User: The target is a DUF4864 domain-containing protein from Cyanobacteriota.

Target sequence: MQITETDRASIRIAIERQLQAFRNDDAVGAFVFASPGIQQTFQNPENFMQMVKNYYQPVYRPRSVIFDDLAVVNGSLAQPVLLLGPDEIPVRALYLMEKQLDGTWRIHGCHLVPIENAFESE

Starting minibinder: LPAQFYKDVVKIVKDNGISLKELQKIVLSQDFTASKAKKLAKEIYEKLKDTKQYKELKEKYGVENFEEEFINGITDLLYALAWEGNFDQ

This is the structural model for those sequences.
């Protein structure tokens, strides 16, 4: 798989614009960066936004966003991003990226890797 | 409802033997839709509504429409499982 610098920039922009749309509470603006398969599953932007608000708080309101190097996970291209959520607990978001026929990139999924710490008291 | 409510929803689902992995397989199926998500969420609610954990959760949050809020919380959990995808291979 050949990943150009244009591809890297396009992937970063897609994620940054979706994060900005969440910050603006722009459900339609956030949903347009989801892949066709995700759009079919959620069927409308409001279902997508509600899920993000309720279960993806570090994506909905990140205090810090740090991009890591692109990776391949199970044969799919992923963009790791370190997020600091409103509770200031870091999580690692793995954005599954899907290249469209026109060469643009959309987000096909997002897996949050929670940091489980044996030192947490409750 | 606050962020803790949704964490509590995940916990009660898991503590009552409902596998998130098995739910994920369902929500990633080709024919999963918004109406099927709501229907499945109601089915999960029916399994949980008589548990001590559900009653404690209802008292903890004390909202008049708690049944609706809980079903919606499960519905969004199902959507979150679809968005998460299967990365653990």
């Amino acid at each position: 798989m050949q990943i150009t610098e244009t591809d890297r920039a396009s992937i970063r922009i897609a994620i940054e614009r979706q994060l900005q749309a969440f910050r603006n509470d722009d459900a339609v603006g956030a949903f347009v960066f989801a892949s066709p398969g995700i759009q079919q599953t959620f069927q409308n932007p409001e279902n997508f936004m509600q899920m993000v608000k309720n279960y993806y708080q570090p994506v909905y309101r990140p205090r810090s966003v740090i991009f890591d190097d692109l990776a391949v996970v199970n044969g799919s291209l992923a963009q790791p991003v370190l997020l600091l959520g409103p509770d200031e607990i870091p999580v690692r978001a793995l954005y599954l990226m899907e290249k469209q026929l026109d060469g643009t990139w959309r987000i096909h999924g997002c897996h949050l890797v929670p940091i489980e710490n044996a030192f947490e008291s409750e | 409802l606050p962020a803790q409510f949704y964490k509590d929803v995940v916990k009660i689902v898991k503590d009552n033997g409902i596998s998130l992995k098995e739910l994920q397989k369902i929500v990633l199926s080709q024919d999963f839709t918004a109406s099927k998500a709501k229907k499945l969420a109601k089915e999960i609610y029916e399994k949980l509504k008589d548990t001590k954990q559900y009653k404690e959760l209802k008292e903890k949050y004390g909202v008049e429409n708690f049944e609706e809020e809980f079903i919606n919380g499960i519905t969004d959990l199902l959507y979150a499982l679809a968005w998460e995808g299967n990365f653990d291979q």

Reply: Every structure and effect on binding described here is a computed prediction, not a measurement.

User: Should I expect I74L+D76P to boost binding?

Reply: No, a decline is predicted, so the starting design remains the parent. Binder position 74 has no steady target contact with either side chain. Binder Asp76 lies against target Gln50, Met51 and Tyr55 and hydrogen-bonds to Asn54. Proline loses that bond and the Gln50 contact and may strain the helix, though the two mutations' effects cannot be separated.

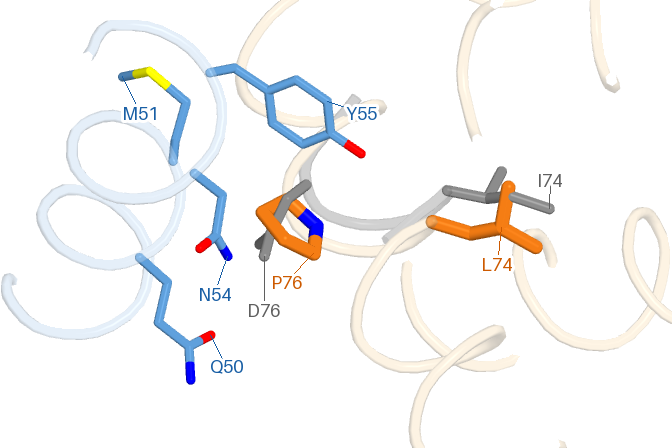
I74L+D76P near target Gln50, Met51, Asn54 and Tyr55, with old side chains gray, new ones orange and target residues blue. These views use one predicted model apiece and draw its polar contacts as dashes; only those that persist from model to model count as bonds in the text.

User: If the parent acquires A82F+N86L, which way does binding move?

Reply: Upward, most likely, and this variant becomes the parent. Binder Ala82 only grazes target Ile38 and Thr41, whereas phenylalanine rests against both. Binder Leu86 reaches target His108, where asparagine has no steady contact. Added nonpolar packing at either position could explain the gain.

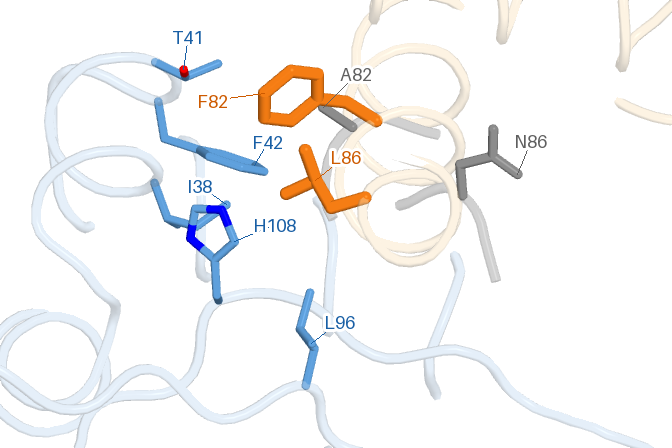
A82F+N86L with target Ile38, Thr41 and His108.

User: Would the Y6A variant bind less well than the parent?

Reply: Yes, far less well in the prediction. Binder Tyr6 sits against target Asn54 and Tyr55 and hydrogen-bonds to Asn54. Alanine still touches both, but lacks the bond and the ring's broad surface, which probably explains the drop. Tyr6 stays.

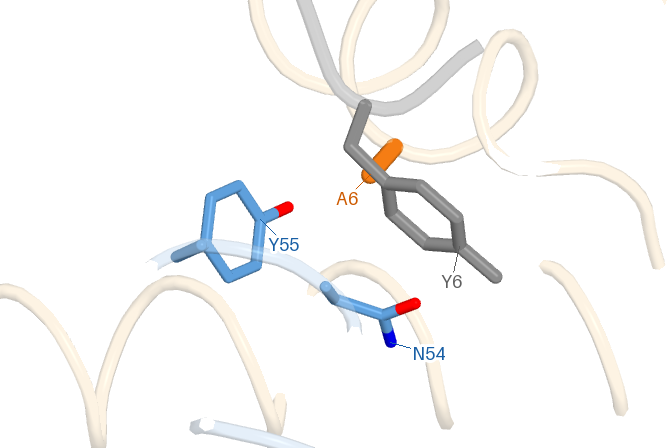
Y6A beside target Asn54 and Tyr55.

User: I need a binder at least as good as the parent. Does W83L clear that bar?

Reply: No, it is predicted to fall far short. Binder Trp83 nestles among target Ile38, Phe48, Met51, Tyr56, Ile107, Gly109 and Cys110, with a backbone hydrogen bond to Cys110. Leucine keeps only Ile38, Tyr56 and Gly109, and seems too small for this largely hydrophobic pocket.

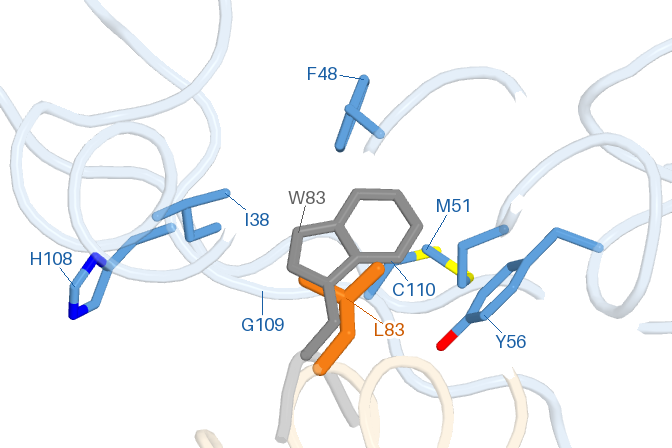
W83L among target Ile38, Phe48, Met51, Tyr56 and Cys110.

User: Should I expect a boost from Y79L?

Reply: Yes, a large one is predicted, and Y79L joins the parent. Binder Leu79 keeps tyrosine's contacts with target Phe42 and Met51 and gives up Asn47. Binder Ala34 now meets target Phe42 and Asn47, and binder Thr33 meets target Gln43, though binder Phe32 loses its packing against target Thr41. The smaller side chain may let this second binder segment settle closer.

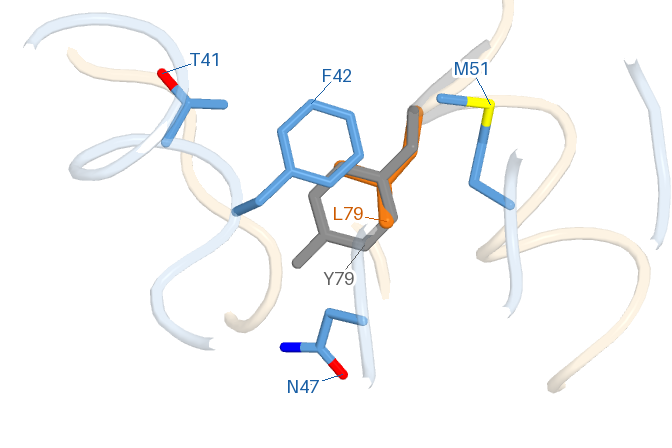
Y79L with target Phe42, Asn47 and Met51.

User: Suppose the parent acquires A34L+W83H. Where does binding go?

Reply: Sharply downward, most likely. No reliable bound arrangement emerges, so the new contacts are unknown. Leucine may crowd binder Ala34's place beside target Thr41 and Phe42, and histidine may be too small and polar to replace binder Trp83. Either could be responsible.

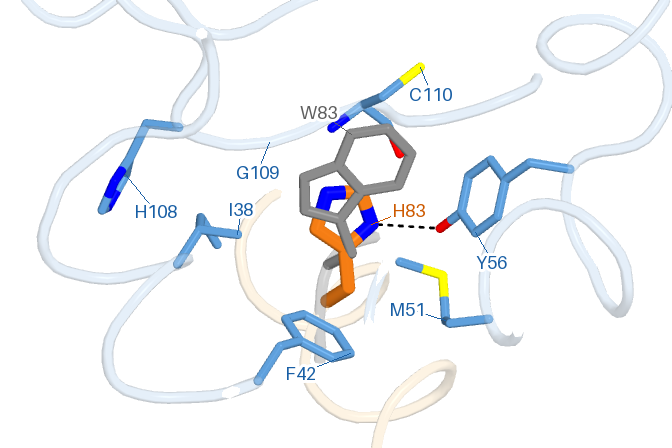
W83H with target Ile38, Met51, Tyr56 and Cys110.

User: Would D76F bind less well than the parent?

Reply: Yes, weaker binding is expected. Binder Phe76 keeps target Gln50, Met51 and Tyr55 and adds Asn47, but target Asn54 loses its hydrogen bonds to binder positions 76 and 6. Binder Ala34 also loses target Asn47, suggesting that the bulky ring disturbs neighboring packing.

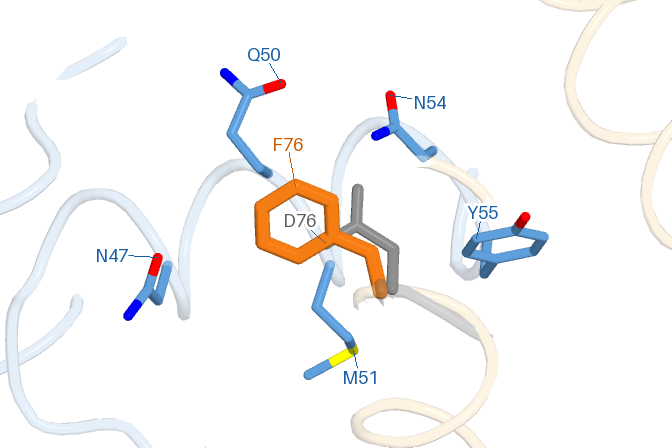
D76F near target Asn47, Gln50, Met51 and Asn54.

User: Is A34T+L86T at least as good as the parent?

Reply: No, it is predicted to fall short. Binder Thr34 retains the backbone bond to target Thr41 and trades packing against Phe42 and Gln43 for hydrogen bonds. Binder Thr86 stays against target His108 and adds a bond to its backbone. These bonds may not repay the cost of burying polar groups.

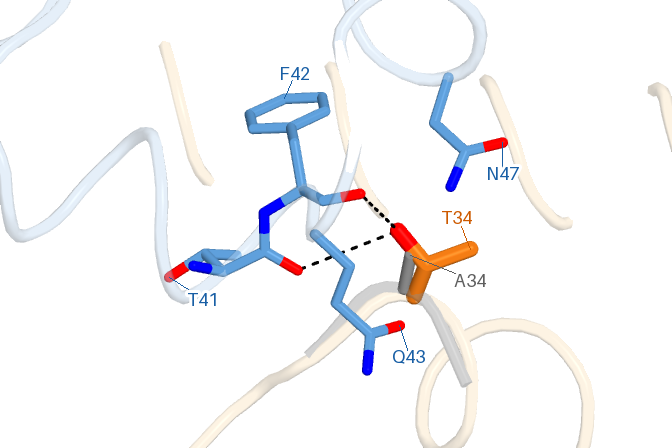
A34T beside target Thr41, Phe42, Gln43 and Asn47.

User: Should I expect W83F+L86N to boost binding?

Reply: No, expect essentially no change, so the parent stays. Binder Phe83 preserves tryptophan's pocket contacts and the backbone bond to target Cys110, and also touches Phe42 and Ile107. Binder Asn86 now contacts target His108 and bonds to its backbone. Another hydrophobic aromatic ring appears able to fill the pocket, at least in this pairing.

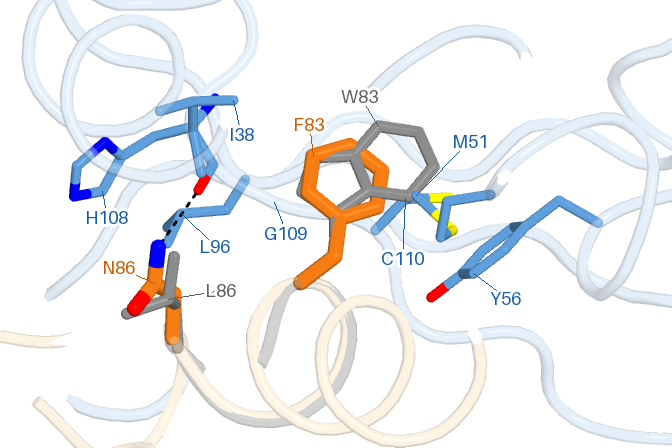
W83F+L86N with target Ile38, Met51, Tyr56, His108 and Cys110.

User: With L79M, which direction would binding move?

Reply: Probably nowhere; the prediction stays flat. Binder Met79 covers target Phe42 and Met51 as leucine does and adds Thr41, while binder Glu84 gains hydrogen bonds to target Tyr56 and the Leu112 backbone. Either medium-sized nonpolar side chain seems to fit, and leucine is kept.

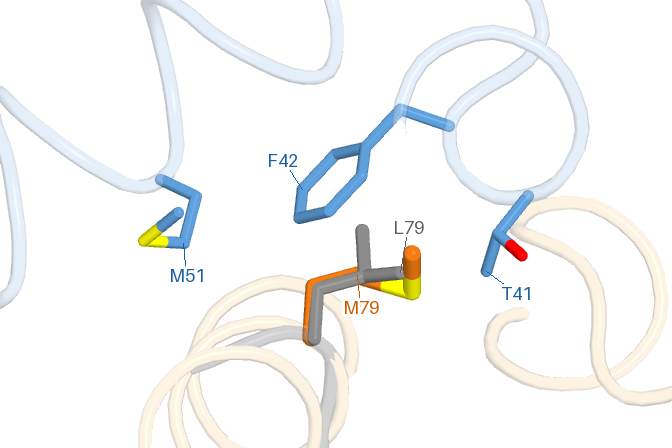
L79M against target Thr41, Phe42 and Met51.

User: Would A34N+L86Y bind less well than the parent?

Reply: Yes, far weaker binding is predicted. Binder Asn34 keeps the backbone bond to target Thr41 but loses Phe42, while binder Tyr86 reaches target Leu96 as well as His108. Both side chains grow, so crowding is possible, but the contacts alone do not explain so large a drop.

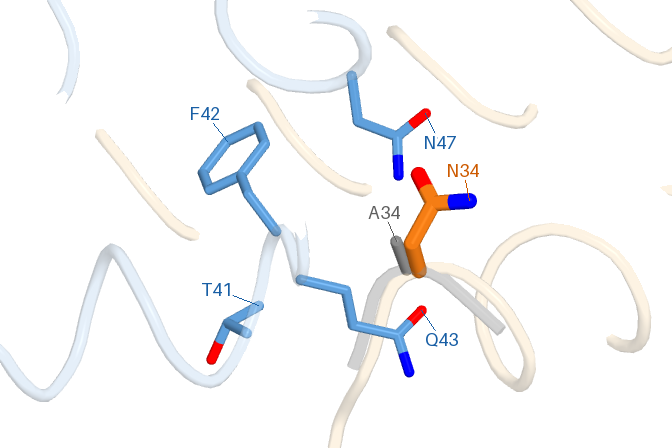
A34N near target Thr41, Phe42, Gln43 and Asn47.

User: I need to match the parent or beat it. Does E84Q manage that?

Reply: Yes, it is predicted to match the parent, without replacing it. Binder Gln84 still leans on target His111 but lacks glutamate's hydrogen bond to it. That bond and the negative charge apparently contribute little.

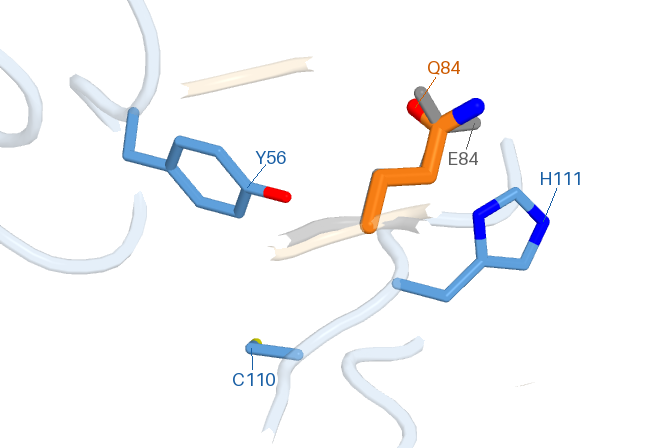
E84Q with target Tyr56, Cys110 and His111.

User: Should I expect a boost from L86T alone?

Reply: No, expect about the same binding, so leucine stays. Binder Thr86 keeps the contact with target His108 and bonds to its backbone. This points to A34T as the likely liability in A34T+L86T, perhaps because a branched side chain fits poorly where the two backbones meet.

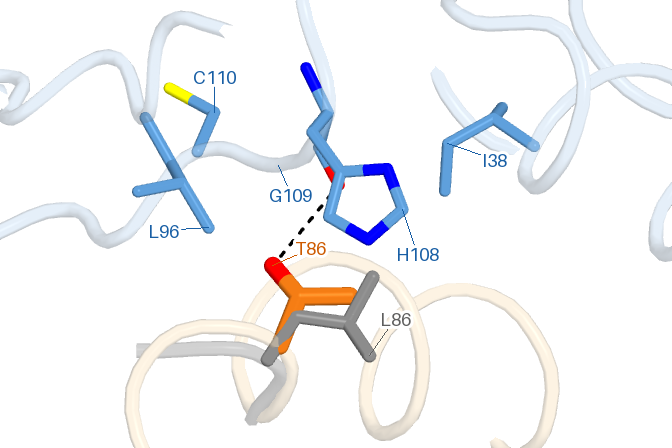
L86T near target Ile38, Leu96 and His108.

User: If the parent acquires F87V+D88L, which way does binding go?

Reply: Upward, most likely, and both mutations carry forward. Binder Phe87 spreads over target Val73, Ala78, Leu94, Tyr95, Leu96 and His111, whereas valine sits against Gly109, Cys110 and His111. Binder Asp88 only brushes target Asn74, while leucine rests on His111. Binder Trp83 also gains target Val52. The helix end may seat better on the target's strands, though neither mutation can be credited alone.

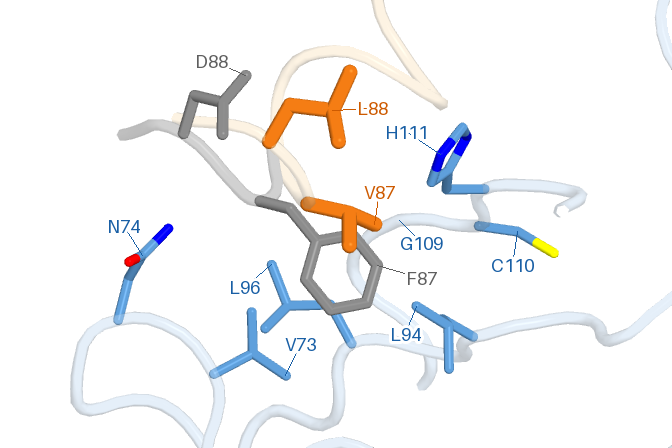
F87V+D88L with target Val73, Asn74, Leu94, Cys110 and His111.

User: Would F82L+L86F bind less well than this parent?

Reply: No, about as well by prediction, and the parent is unchanged. Binder Leu82 keeps target Thr41 but lets go of Ile38, which binder Phe86 picks up alongside target His108. The two changes may offset each other.

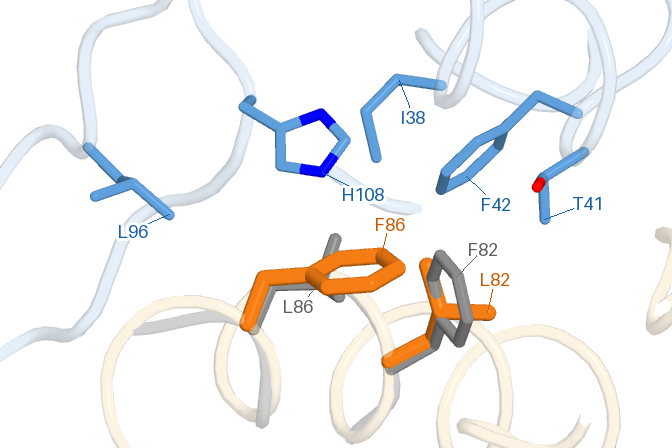
F82L+L86F beside target Ile38, Thr41 and His108.

User: Does D76L clear the bar set by the parent?

Reply: Yes, it is expected to match it, though aspartate is kept. Binder Leu76 holds target Gln50, Met51 and Tyr55, and binder Val10 regains target Tyr55. The hydrogen bonds to target Asn54 vanish just as with D76F, so that variant's decline more plausibly reflects the ring's bulk.

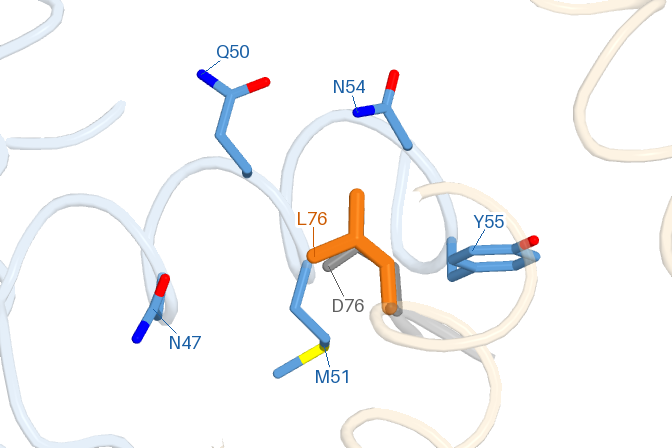
D76L with target Gln50, Met51, Asn54 and Tyr55.

User: Should I expect L86F alone to boost binding?

Reply: No, expect a steep decline. Binder Phe86 keeps target His108 and adds Ile38, as in F82L+L86F, but here binder Phe82 also lies against target Ile38. The two rings probably compete for space, which the smaller Leu82 would relieve.

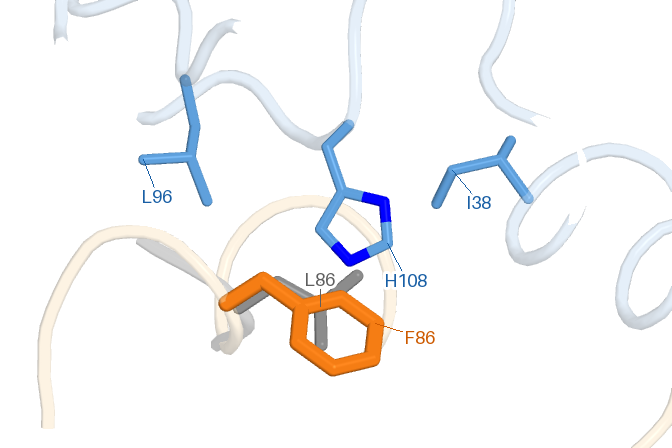
L86F near target Ile38, Leu96 and His108.

User: Which design is best overall?

Reply: The one carrying Y79L+A82F+N86L+F87V+D88L, which has a confidently modelled interface and is predicted to bind far better than the start.

Its sequence: LPAQFYKDVVKIVKDNGISLKELQKIVLSQDFTASKAKKLAKEIYEKLKDTKQYKELKEKYGVENFEEEFINGITDLLLALFWEGLVLQ

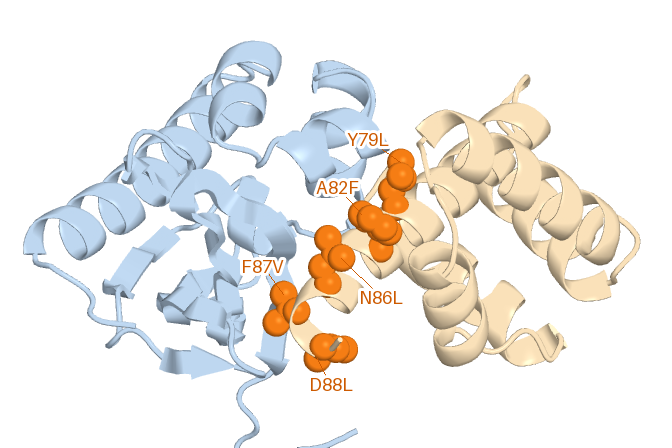
The whole final complex, with the target pale blue, the binder pale orange and side chains that differ from the start as orange spheres.

User: What does this target want from a binder?

Reply: The predictions favor a largely nonpolar helix face, anchored by a hydrophobic aromatic ring at binder position 83 in the pocket around target Phe48, Met51, Tyr56 and Cys110. They also favor binder Tyr6 against target Asn54 and Tyr55, leucine or methionine at binder 79 against target Phe42 and Met51, and a small binder Ala34 beside target Thr41. Binder Phe82 with Leu86, and Val87 with Leu88, are favored as pairs.

There is some freedom on the binder: 76 accepts aspartate or leucine, 84 glutamate or glutamine, and 86 leucine or threonine. The predictions argue against alanine at 6, leucine at 83, tyrosine at 79, phenylalanine at 76, and rings at both 82 and 86. Larger residues at 34 and proline at 76 also look unfavorable, though they appear only in paired mutations. Overall, fit seems to matter more than extra hydrogen bonds.